# Designing a nanobody against a Methanoregula protein

Target, a putative transcriptional regulator from Methanoregula: MIEKTIHLFTDKEEEFINLLVRIGTKQTIAKTLVLFARLKTATSYDIEHGADLRQPEVSVAVKYLERKGWIENRESVTPNKGRPIKIWTLKVPFKNILDAISREKQGELKARIEMIGKVRNFA

Starting nanobody, numbered sequentially along its chain: QVQLQESGGGLVQPGGSLRLSCAASGFTEAIYTMGWFRQAPGKEREFVAASRRFDGSTNYADSVKGRFTISTDNAKNTVYLQMNSLNSGDTAVYYCAARVSLYHPVGRPEDYNYWGQGTQVTVSS

This is the structural model for those sequences.
């Protein structure tokens, strides 16, 4: 009985996801990041359904984002059965994450330009 | 953690009205859905109503549609249940529940992460 309007990325969000992918961000990471821009907190179930990812993809994306220091486990909920459920939240403002991605991708581009130069000069 | 505190239960005559309140405290930023369940003696806990904070949408069990209204005061992290036209079938302990996941169906008690202690509503002639 999920209500009608909370389940899909908007056209603007899809455009942004596609832009992130085109500059070298993996699609699973891009979708998860954009979901956190819309939802301040999320469980793995929310990421699975909101970003349309399978749980193994969710696990990989969450570990990556946590390692980068961009999300954190703010609190865990222990159900009567099963493992504790982690509640993930942005650890830093979303704009800071975008700035970090920009710097990382610019650095990768510069390194590639330098390597292309070395190839050309190999004679 | 989230804590939920119900109030407003009591004894009422058939056809009467009651208003239940449930205040949430603690890590309330994570709550996407608040709702009400009820349990009559000898029966399983059943869904009554829920409100999603993300979009304000509401859902009701068929047995209470048109008689019960769920509403929220987000500034106070409080959900209300206005119960009108009460009958003996509404006699139960009413439980407030809160959920941190947005995408689960709203009517399944196993998807709710936090529960209040319950408040008794008794409808008797």
């Amino acid at each position: 009985m999920i209500e009608k309007t909370i389940h899909l990325f908007t056209d603007k969000e899809e455009e942004f996801i596609n832009l992130l992918v085109r500059i070298g961000t993996k699609q699973t990471i891009a979708k998860t990041l954009v979901l956190f821009a819309r939802l301040k907190t999320a469980t793995s179930y929310d990421i699975e359904h909101g970003a349309d990812l399978r749980q193994p993809e969710v696990s990989v994306a969450v570990k990556y984002l946590e390692r980068k220091g961009w999300i954190e486990n703010r609190e865990s909920v222990t159900p009567n059965k099963g493992r504790p459920i982690k509640i993930w939240t942005l650890k830093v403002p979303f704009k800071n994450i975008l700035d970090a991605i920009s710097r990382e991708k610019q650095g990768e581009l510069k390194a590639r330009i330098e390597m292309i130069g070395k190839v050309r000069n190999f004679a | 953690q989230v804590q939920l505190q119900e109030s407003g239960g009591g004894l009422v005559q058939p056809g009467g009205s009651l208003r239940l309140s449930c205040a949430a405290s603690g890590f309330t930023e994570a709550i996407y859905t608040m709702g009400w369940f009820r349990q009559a003696p000898g029966k399983e806990r059943e869904f009554v109503a829920a409100s999603r904070r993300f979009d304000g949408s509401t859902n009701y069990a068929d047995s209470v549609k048109g008689r019960f209204t769920i509403s929220t005061d987000n500034a106070k992290n409080t959900v209300y249940l206005q119960m009108n036209s009460l009958n003996s079938g509404d006699t139960a302990v009413y439980y407030c529940a809160a959920r941190v996941s947005l995408y689960h169906p709203v009517g399944r008690p196993e998807d709710y992460n936090y529960w209040g202690q319950g408040t008794q509503v008794t409808v008797s002639s």

Every structure here is computed, and every outcome comes from assessing those modelled interfaces, with nothing measured.

## The binder's loops on the target's strands and helices

Q: What does Phe27Asn + Ser57Thr + Tyr114Ala do to the starting design, our first parent?

A: It ranks far lower. In the parent, Phe27 in CDR1 lies against the target's strand residues Arg74, Glu75 and Ile87, and Tyr114 in CDR3 covers nearby Val77. Ser57 in CDR2 only grazes the target's Glu3. The variant has no reliable predicted placement, perhaps because two rings leave the same strand surface at once.

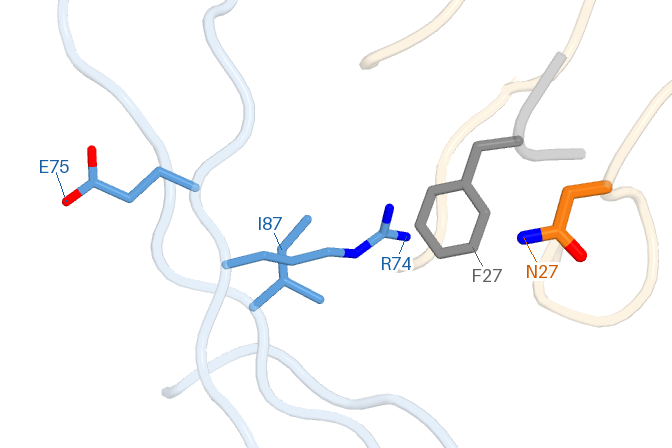
Phe27Asn near Arg74, Glu75 and Ile87, with the old side chain gray, the new one orange and target residues blue. Only one of the repeated predictions is pictured each time, with dashes for its possible hydrogen bonds; the text follows the consensus of the predictions, so the two can differ.

Q: How does Phe27Leu + Phe54His + Tyr103Ser compare?

A: This trial scores far below the parent, and its binding mode is uncertain. Besides Phe27, it replaces CDR2's Phe54, which touches the target's Ile6, Arg38 and Leu39. In CDR3, Tyr103 hydrogen-bonds to the target's Ile6 backbone and fits against Ile6, His7 and the helix residues Tyr45, Asp46, His49 and Gly50. Serine is probably too small to fill that pocket, though all three edits could contribute.

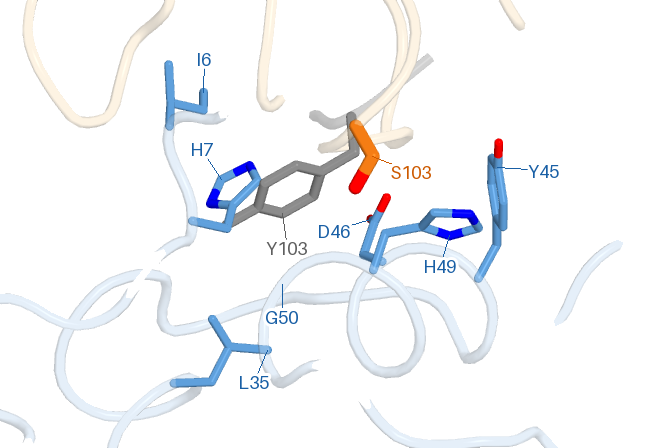
Tyr103Ser among the target's Ile6, Tyr45, Asp46, His49 and Gly50.

Q: What happens with Arg99Leu + Tyr103Phe?

A: The pair ranks better and becomes the parent. Phe103 gives up the hydrogen bond to the target's Ile6 but keeps the ring against the helix and its own backbone bond to Asp46. The binder's Tyr32 also loses a bond to the target's Thr41. The pocket seems not to need a hydroxyl, but the gain could also come from CDR3 position 99, which makes no lasting contact in either form.

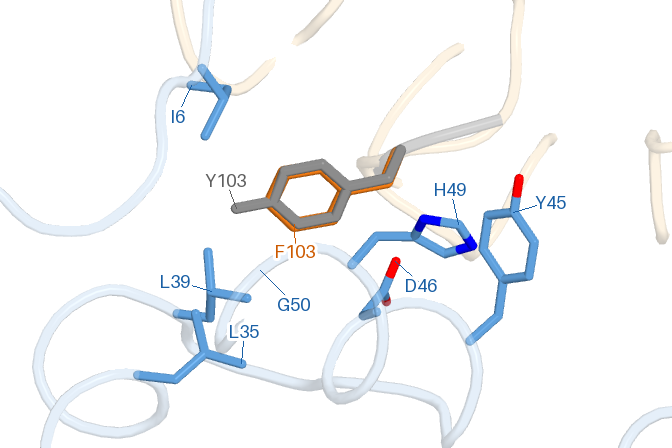
Tyr103Phe beside the target's Ile6, Tyr45, Asp46 and His49.

Q: Where does His104Arg + Pro109Lys land?

A: It scores above the parent, and both CDR3 edits carry forward. Arg104 rests on the target's Tyr45, as histidine did, while position 109 stays out of steady contact. The binder's Tyr32 loses a hydrogen bond to the target's Lys40 backbone. Arginine can stack well on an aromatic ring, but the contacts do not explain the improvement.

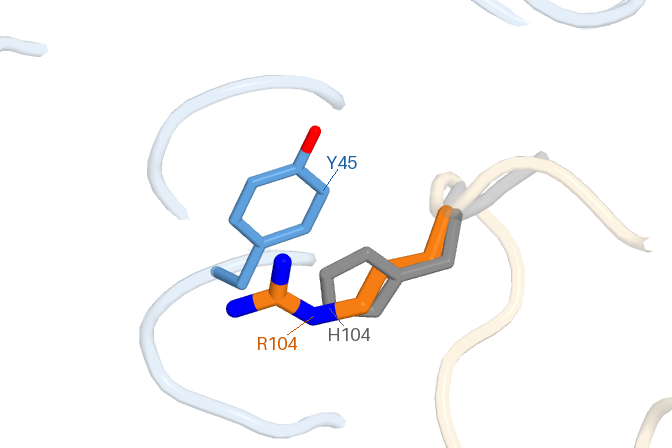
His104Arg next to the target's Tyr45.

Q: How does Phe27Arg + Phe103Val fare?

A: It ranks much worse, with no dependable model of the complex. Arginine brings charge to where Phe27 covered the target's Ile87 and adjoined Arg74. Valine is short and branched, and probably cannot span the target's pocket from Ile6 to His49 as Phe103 did. Either edit could be responsible.

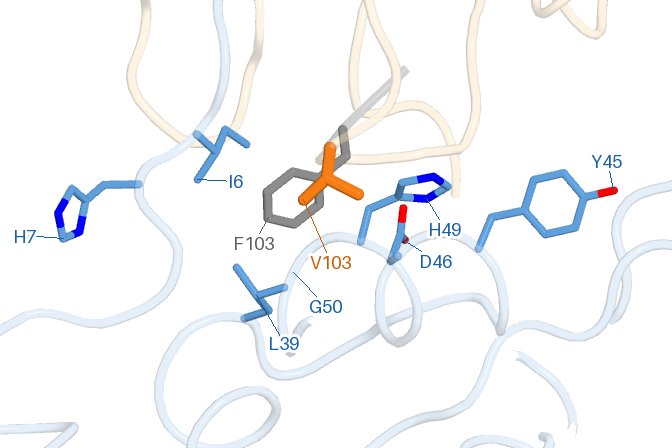
Phe103Val at the target's Ile6, Tyr45, Asp46 and His49.

## Around the target's Thr43, Asp46 and Leu39

Q: What comes of Val100Met + Ser101Leu + Asn113Ala, all in CDR3?

A: The design falls far below the parent and finds no convincing placement. In the parent, Val100 touches the target's Ile87, Ser101 hydrogen-bonds to Asp46, and Asn113 leans on Val77. Leucine cannot make serine's side-chain bond, and larger residues at both 100 and 101 may crowd the loop.

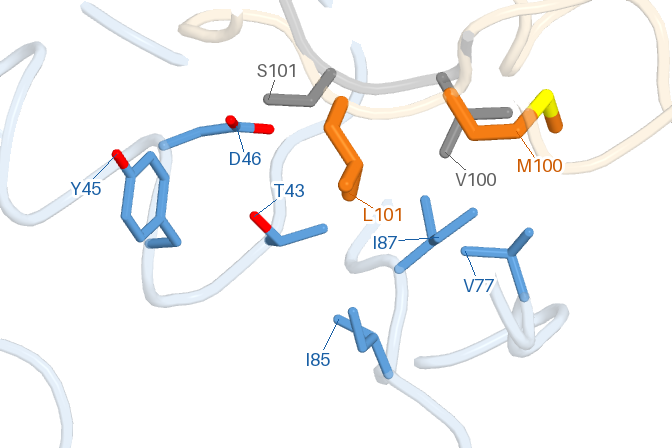
Ser101Leu and Val100Met near the target's Thr43, Asp46 and Ile87.

Q: And Arg52Tyr + Ser101Thr?

A: This pair ranks far lower, leaving the complex poorly defined. Arg52 in CDR2 only brushes the target's Ile2 and Ile6. Threonine retains a hydroxyl like the one Ser101 offers to the target's Asp46, so the old contacts give no obvious explanation. Its extra methyl or the new tyrosine ring may fit badly.

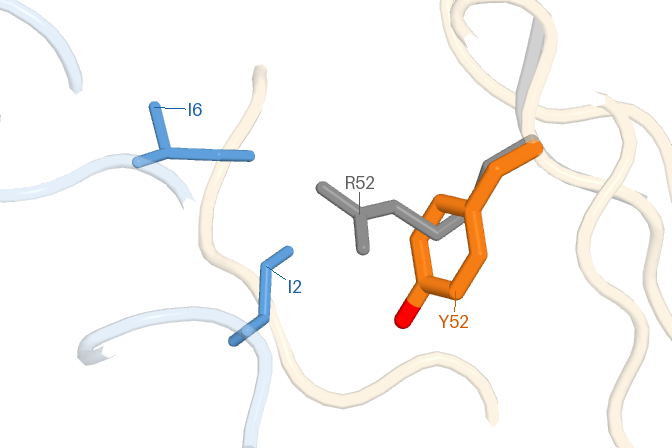
Arg52Tyr near the target's Ile2 and Ile6, with the variant laid onto the parent's pose.

Q: What is the effect of Tyr32Lys + Phe54Val + Asn113Ala?

A: The trio ranks higher and is the new parent. In CDR1, Tyr32 lay against the target's Thr41 and bonded to its backbone. Lys32 hydrogen-bonds to the backbones of both Leu39 and Thr41, and to the Thr41 side chain. A flexible amine suits the oxygens where a helix gives way to a loop, which plausibly explains the gain, although no trial isolates it.

Val54 drops the contacts Phe54 had with the target's Ile6 and Leu39. Ala113 still touches the target's Val77, so that edit is unlikely to be the sole cause of the earlier decline with Val100Met + Ser101Leu.

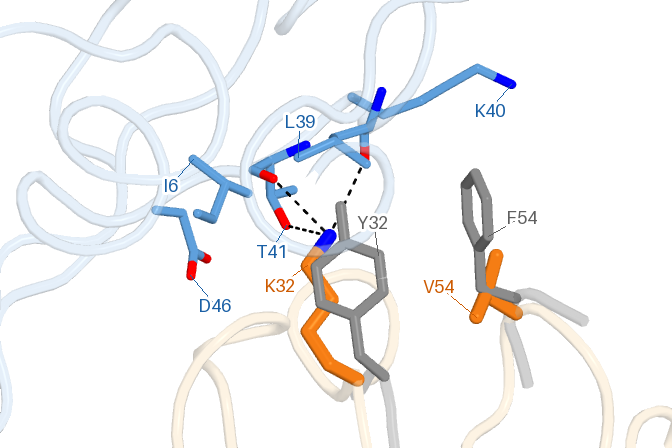
Tyr32Lys and Phe54Val near the target's Ile6, Leu39 and Thr41.

Q: How does Leu102Ile + Tyr114Leu compare?

A: It ranks about level with the parent, which stays. In CDR3, Ile102 preserves leucine's contact with the target's Leu39 and its backbone bond to Asp46. Leu114 still covers the target's Val77 but loses tyrosine's hydrogen bond to Glu75. The binder shifts, gaining a bond from framework Gln1 to the target's Thr78 backbone while Phe27 leaves Arg74. Both edited positions appear to tolerate a similar hydrophobic residue.

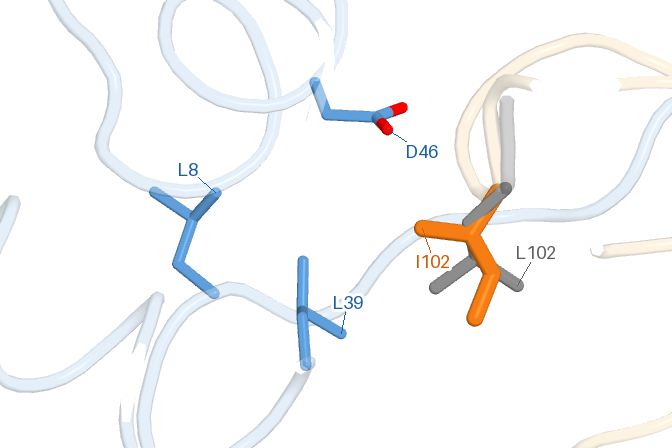
Leu102Ile beside the target's Leu8, Leu39 and Asp46.

Q: What about Phe27Asn + Leu102Arg + Arg104Trp?

A: It scores far lower, and no trustworthy pose emerges. The binder gives up its ring on the target's strands, puts a charge where Leu102 met hydrophobic Leu39, and brings a bulky tryptophan to where Arg104 met Tyr45. Any of these could disrupt the fit.

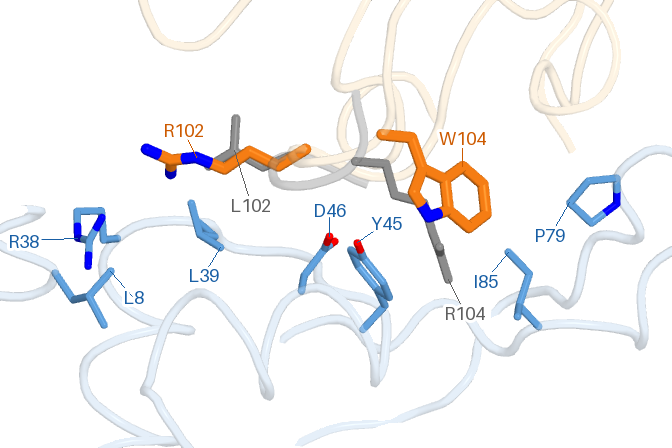
Leu102Arg and Arg104Trp near the target's Leu39, Tyr45 and Asp46.

## CDR3 on the Tyr45 helix

Q: Where does Phe103Pro + Arg104Val rank?

A: Far below the parent. Pro103 still touches the target's Tyr45 and His49 but loses Asp46 and Gly50. Proline has no amide hydrogen, which may explain why the backbone bond to Asp46 disappears. Val104 stays on Tyr45. Over in CDR1, Glu29 gains a backbone bond to the target's Thr41, while Lys32 loses its bond to Leu39.

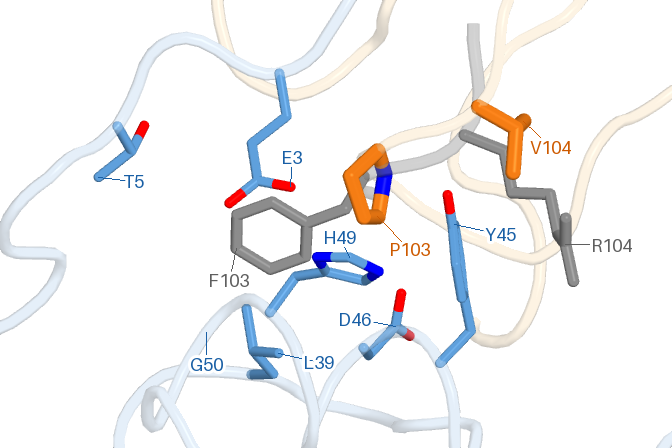
Phe103Pro and Arg104Val at the target's Tyr45, Asp46 and His49.

Q: What follows from Val100Ala + Ser101Gly + Phe103Ile?

A: The variant ranks much worse and cannot be placed with confidence. All three side chains shrink: Val100 on the target's Ile87, Ser101 lightly touching Thr43 and Asp46 in this parent, and Phe103 on the helix. Less surface and a more flexible loop are plausible causes.

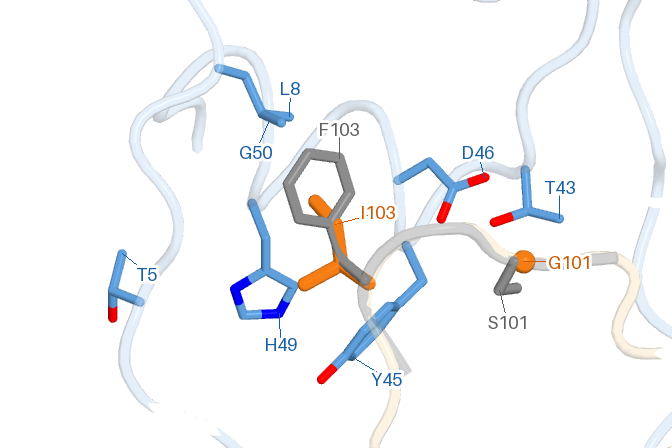
Phe103Ile and Ser101Gly near the target's Thr43, Tyr45, Asp46 and His49.

Q: How does Phe103Arg + Tyr114Asn do?

A: It scores far below the parent. Arg103 holds on to only the target's Tyr45, losing the rest of the pocket and the backbone bond to Asp46. Asn114 hardly reaches the target's Val77 and no longer bonds to Glu75. The binder's Glu29 forms a salt bridge with Arg74, and Ala113 meets Thr78 and Pro79, but these gains apparently cannot compensate.

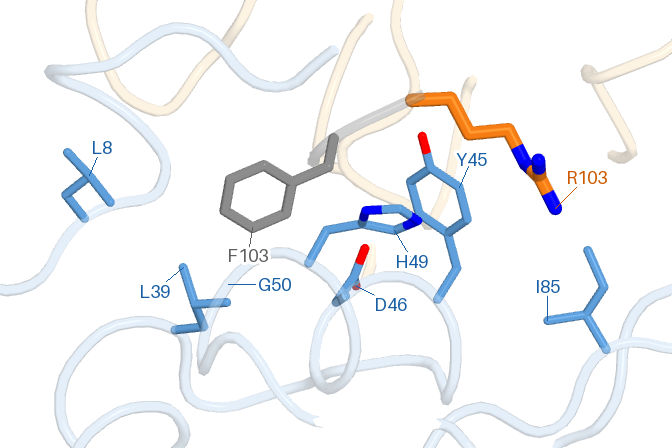
Phe103Arg near the target's Tyr45, Asp46, His49 and Gly50.

## The target's N-terminal segment and its neighbours

Q: What does Arg53Leu + Val54Phe + Asn59Arg do in CDR2?

A: It ranks better, and all three edits pass into the parent. None of the old residues made steady contact, and Leu53 makes none either. The restored Phe54 nestles against the target's Ile6, Leu8, Arg38 and Leu39, a largely hydrophobic patch suited to a ring. Arg59 reaches the target's Met1 and forms a salt bridge with Glu3.

The binder's Arg52 also settles on Ile6, while Glu29 pairs with the target's Arg74 and bonds through its backbone to Thr41. This broader interface probably underlies the gain.

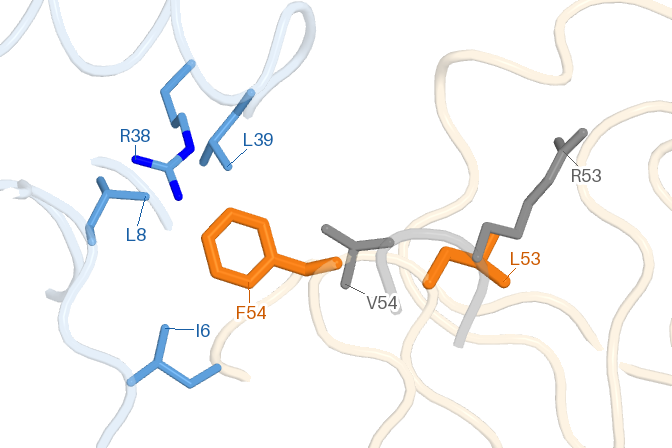
Val54Phe and Arg53Leu near the target's Ile6, Leu8, Arg38 and Leu39.

Q: How does Phe27Tyr + Phe103Leu + Tyr112Ser turn out?

A: It ranks far lower. The binder shifts, and Tyr27 touches the target's Glu75, Val77 and Ile87 but loses Thr41 and Arg74. Leu103 retains only the target's Tyr45, and Phe54 slips off Ile6 and Leu8. CDR3 position 112 skims the target's Pro79 both before and after. Despite new polar contacts from the binder's Gln1 and Lys32, the result suggests that hydrophobicity alone is insufficient at 103.

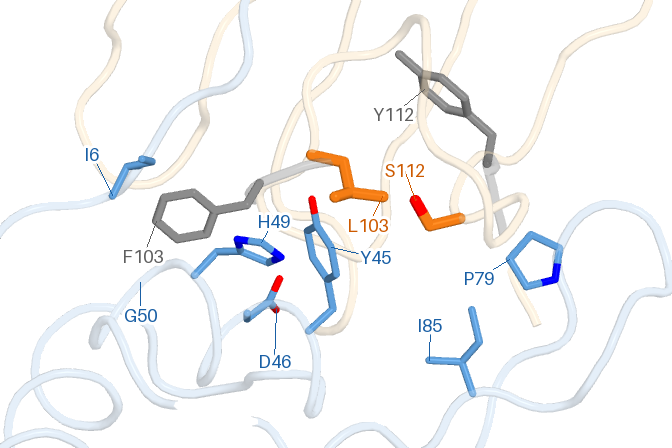
Phe103Leu and Tyr112Ser near the target's Tyr45, Asp46, His49 and Pro79.

Q: What happens with Lys32Arg + Ser101Ala + Phe103Arg?

A: This trial scores far below the parent. Arg32 keeps the bonds to the target's Thr41 and gains a salt bridge with Asp46, but loses Leu39. Ala101 trades a hydrogen bond to the target's Thr43 for contact with Tyr45. Arg103 reaches the target's Thr5, Ile6, Tyr45 and His49, bonding to the His49 backbone, yet loses Asp46 and Gly50. CDR2's contacts also thin. The new polar links seem a poor substitute for a seated ring.

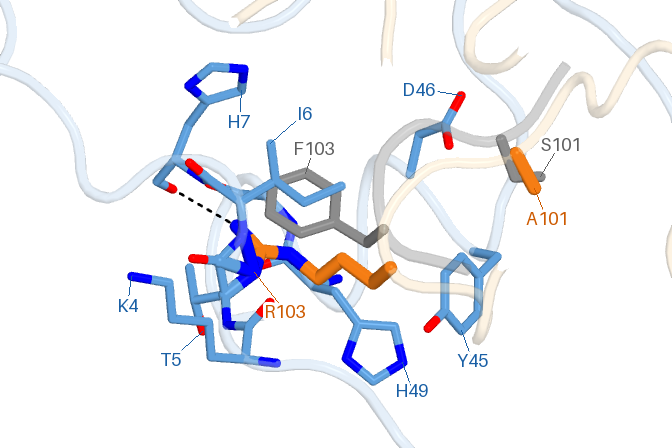
Phe103Arg and Ser101Ala near the target's Thr5, Ile6, Tyr45 and His49.

Q: Where does Arg59Ile + Pro105Gly land?

A: It ranks worse, so the parent stays. Ile59 loses the salt bridge to the target's Glu3 and the contact with Met1. In CDR3, Gly105 gives up proline's contact with Met1, and the binder's Phe54 also leaves Leu8 and Leu39. The target's N-terminus appears to contribute, though the two edits cannot be separated.

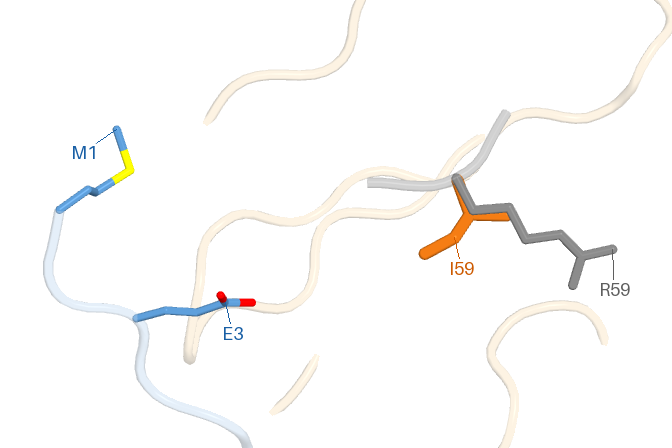
Arg59Ile near the target's Met1 and Glu3.

## What this target wants

The best design carries Tyr32Lys + Arg53Leu + Asn59Arg + Arg99Leu + Tyr103Phe + His104Arg + Pro109Lys + Asn113Ala. It ranks far above the start, with a confidently predicted interface.

Its sequence: QVQLQESGGGLVQPGGSLRLSCAASGFTEAIKTMGWFRQAPGKEREFVAASRLFDGSTRYADSVKGRFTISTDNAKNTVYLQMNSLNSGDTAVYYCAALVSLFRPVGRKEDYAYWGQGTQVTVSS

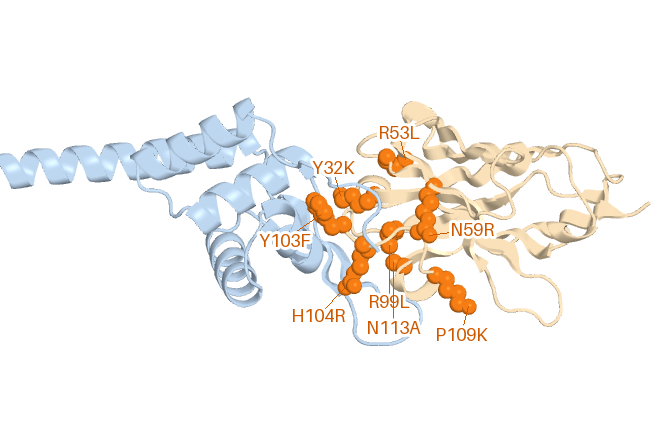
The whole final complex, with the target pale blue, the binder pale orange and side chains that differ from the start as orange spheres.

The predictions favor an aromatic ring at binder position 103, between the target's Ile6 and its Tyr45 helix, with backbone bonds from 102 and 103 to Asp46. They also favor Phe27 on the strands around Ile87 and a small hydroxyl-bearing Ser101 near Thr43 and Asp46. Hydrophobic residues suit 102, against Leu39, and 114, against Val77.

Around that core, the best models use Lys32 to bond to the target's Leu39 and Thr41, Phe54 to cover the Ile6 and Leu39 patch, Arg104 to rest on Tyr45, and Arg59 to pair with Glu3.

The predictions discourage non-aromatic residues at 103, replacing Phe27 or Ser101, and giving up the contacts with Met1 and Glu3. Because every trial combines edits, these preferences are inferred from patterns across variants, and whether any design really binds remains unknown.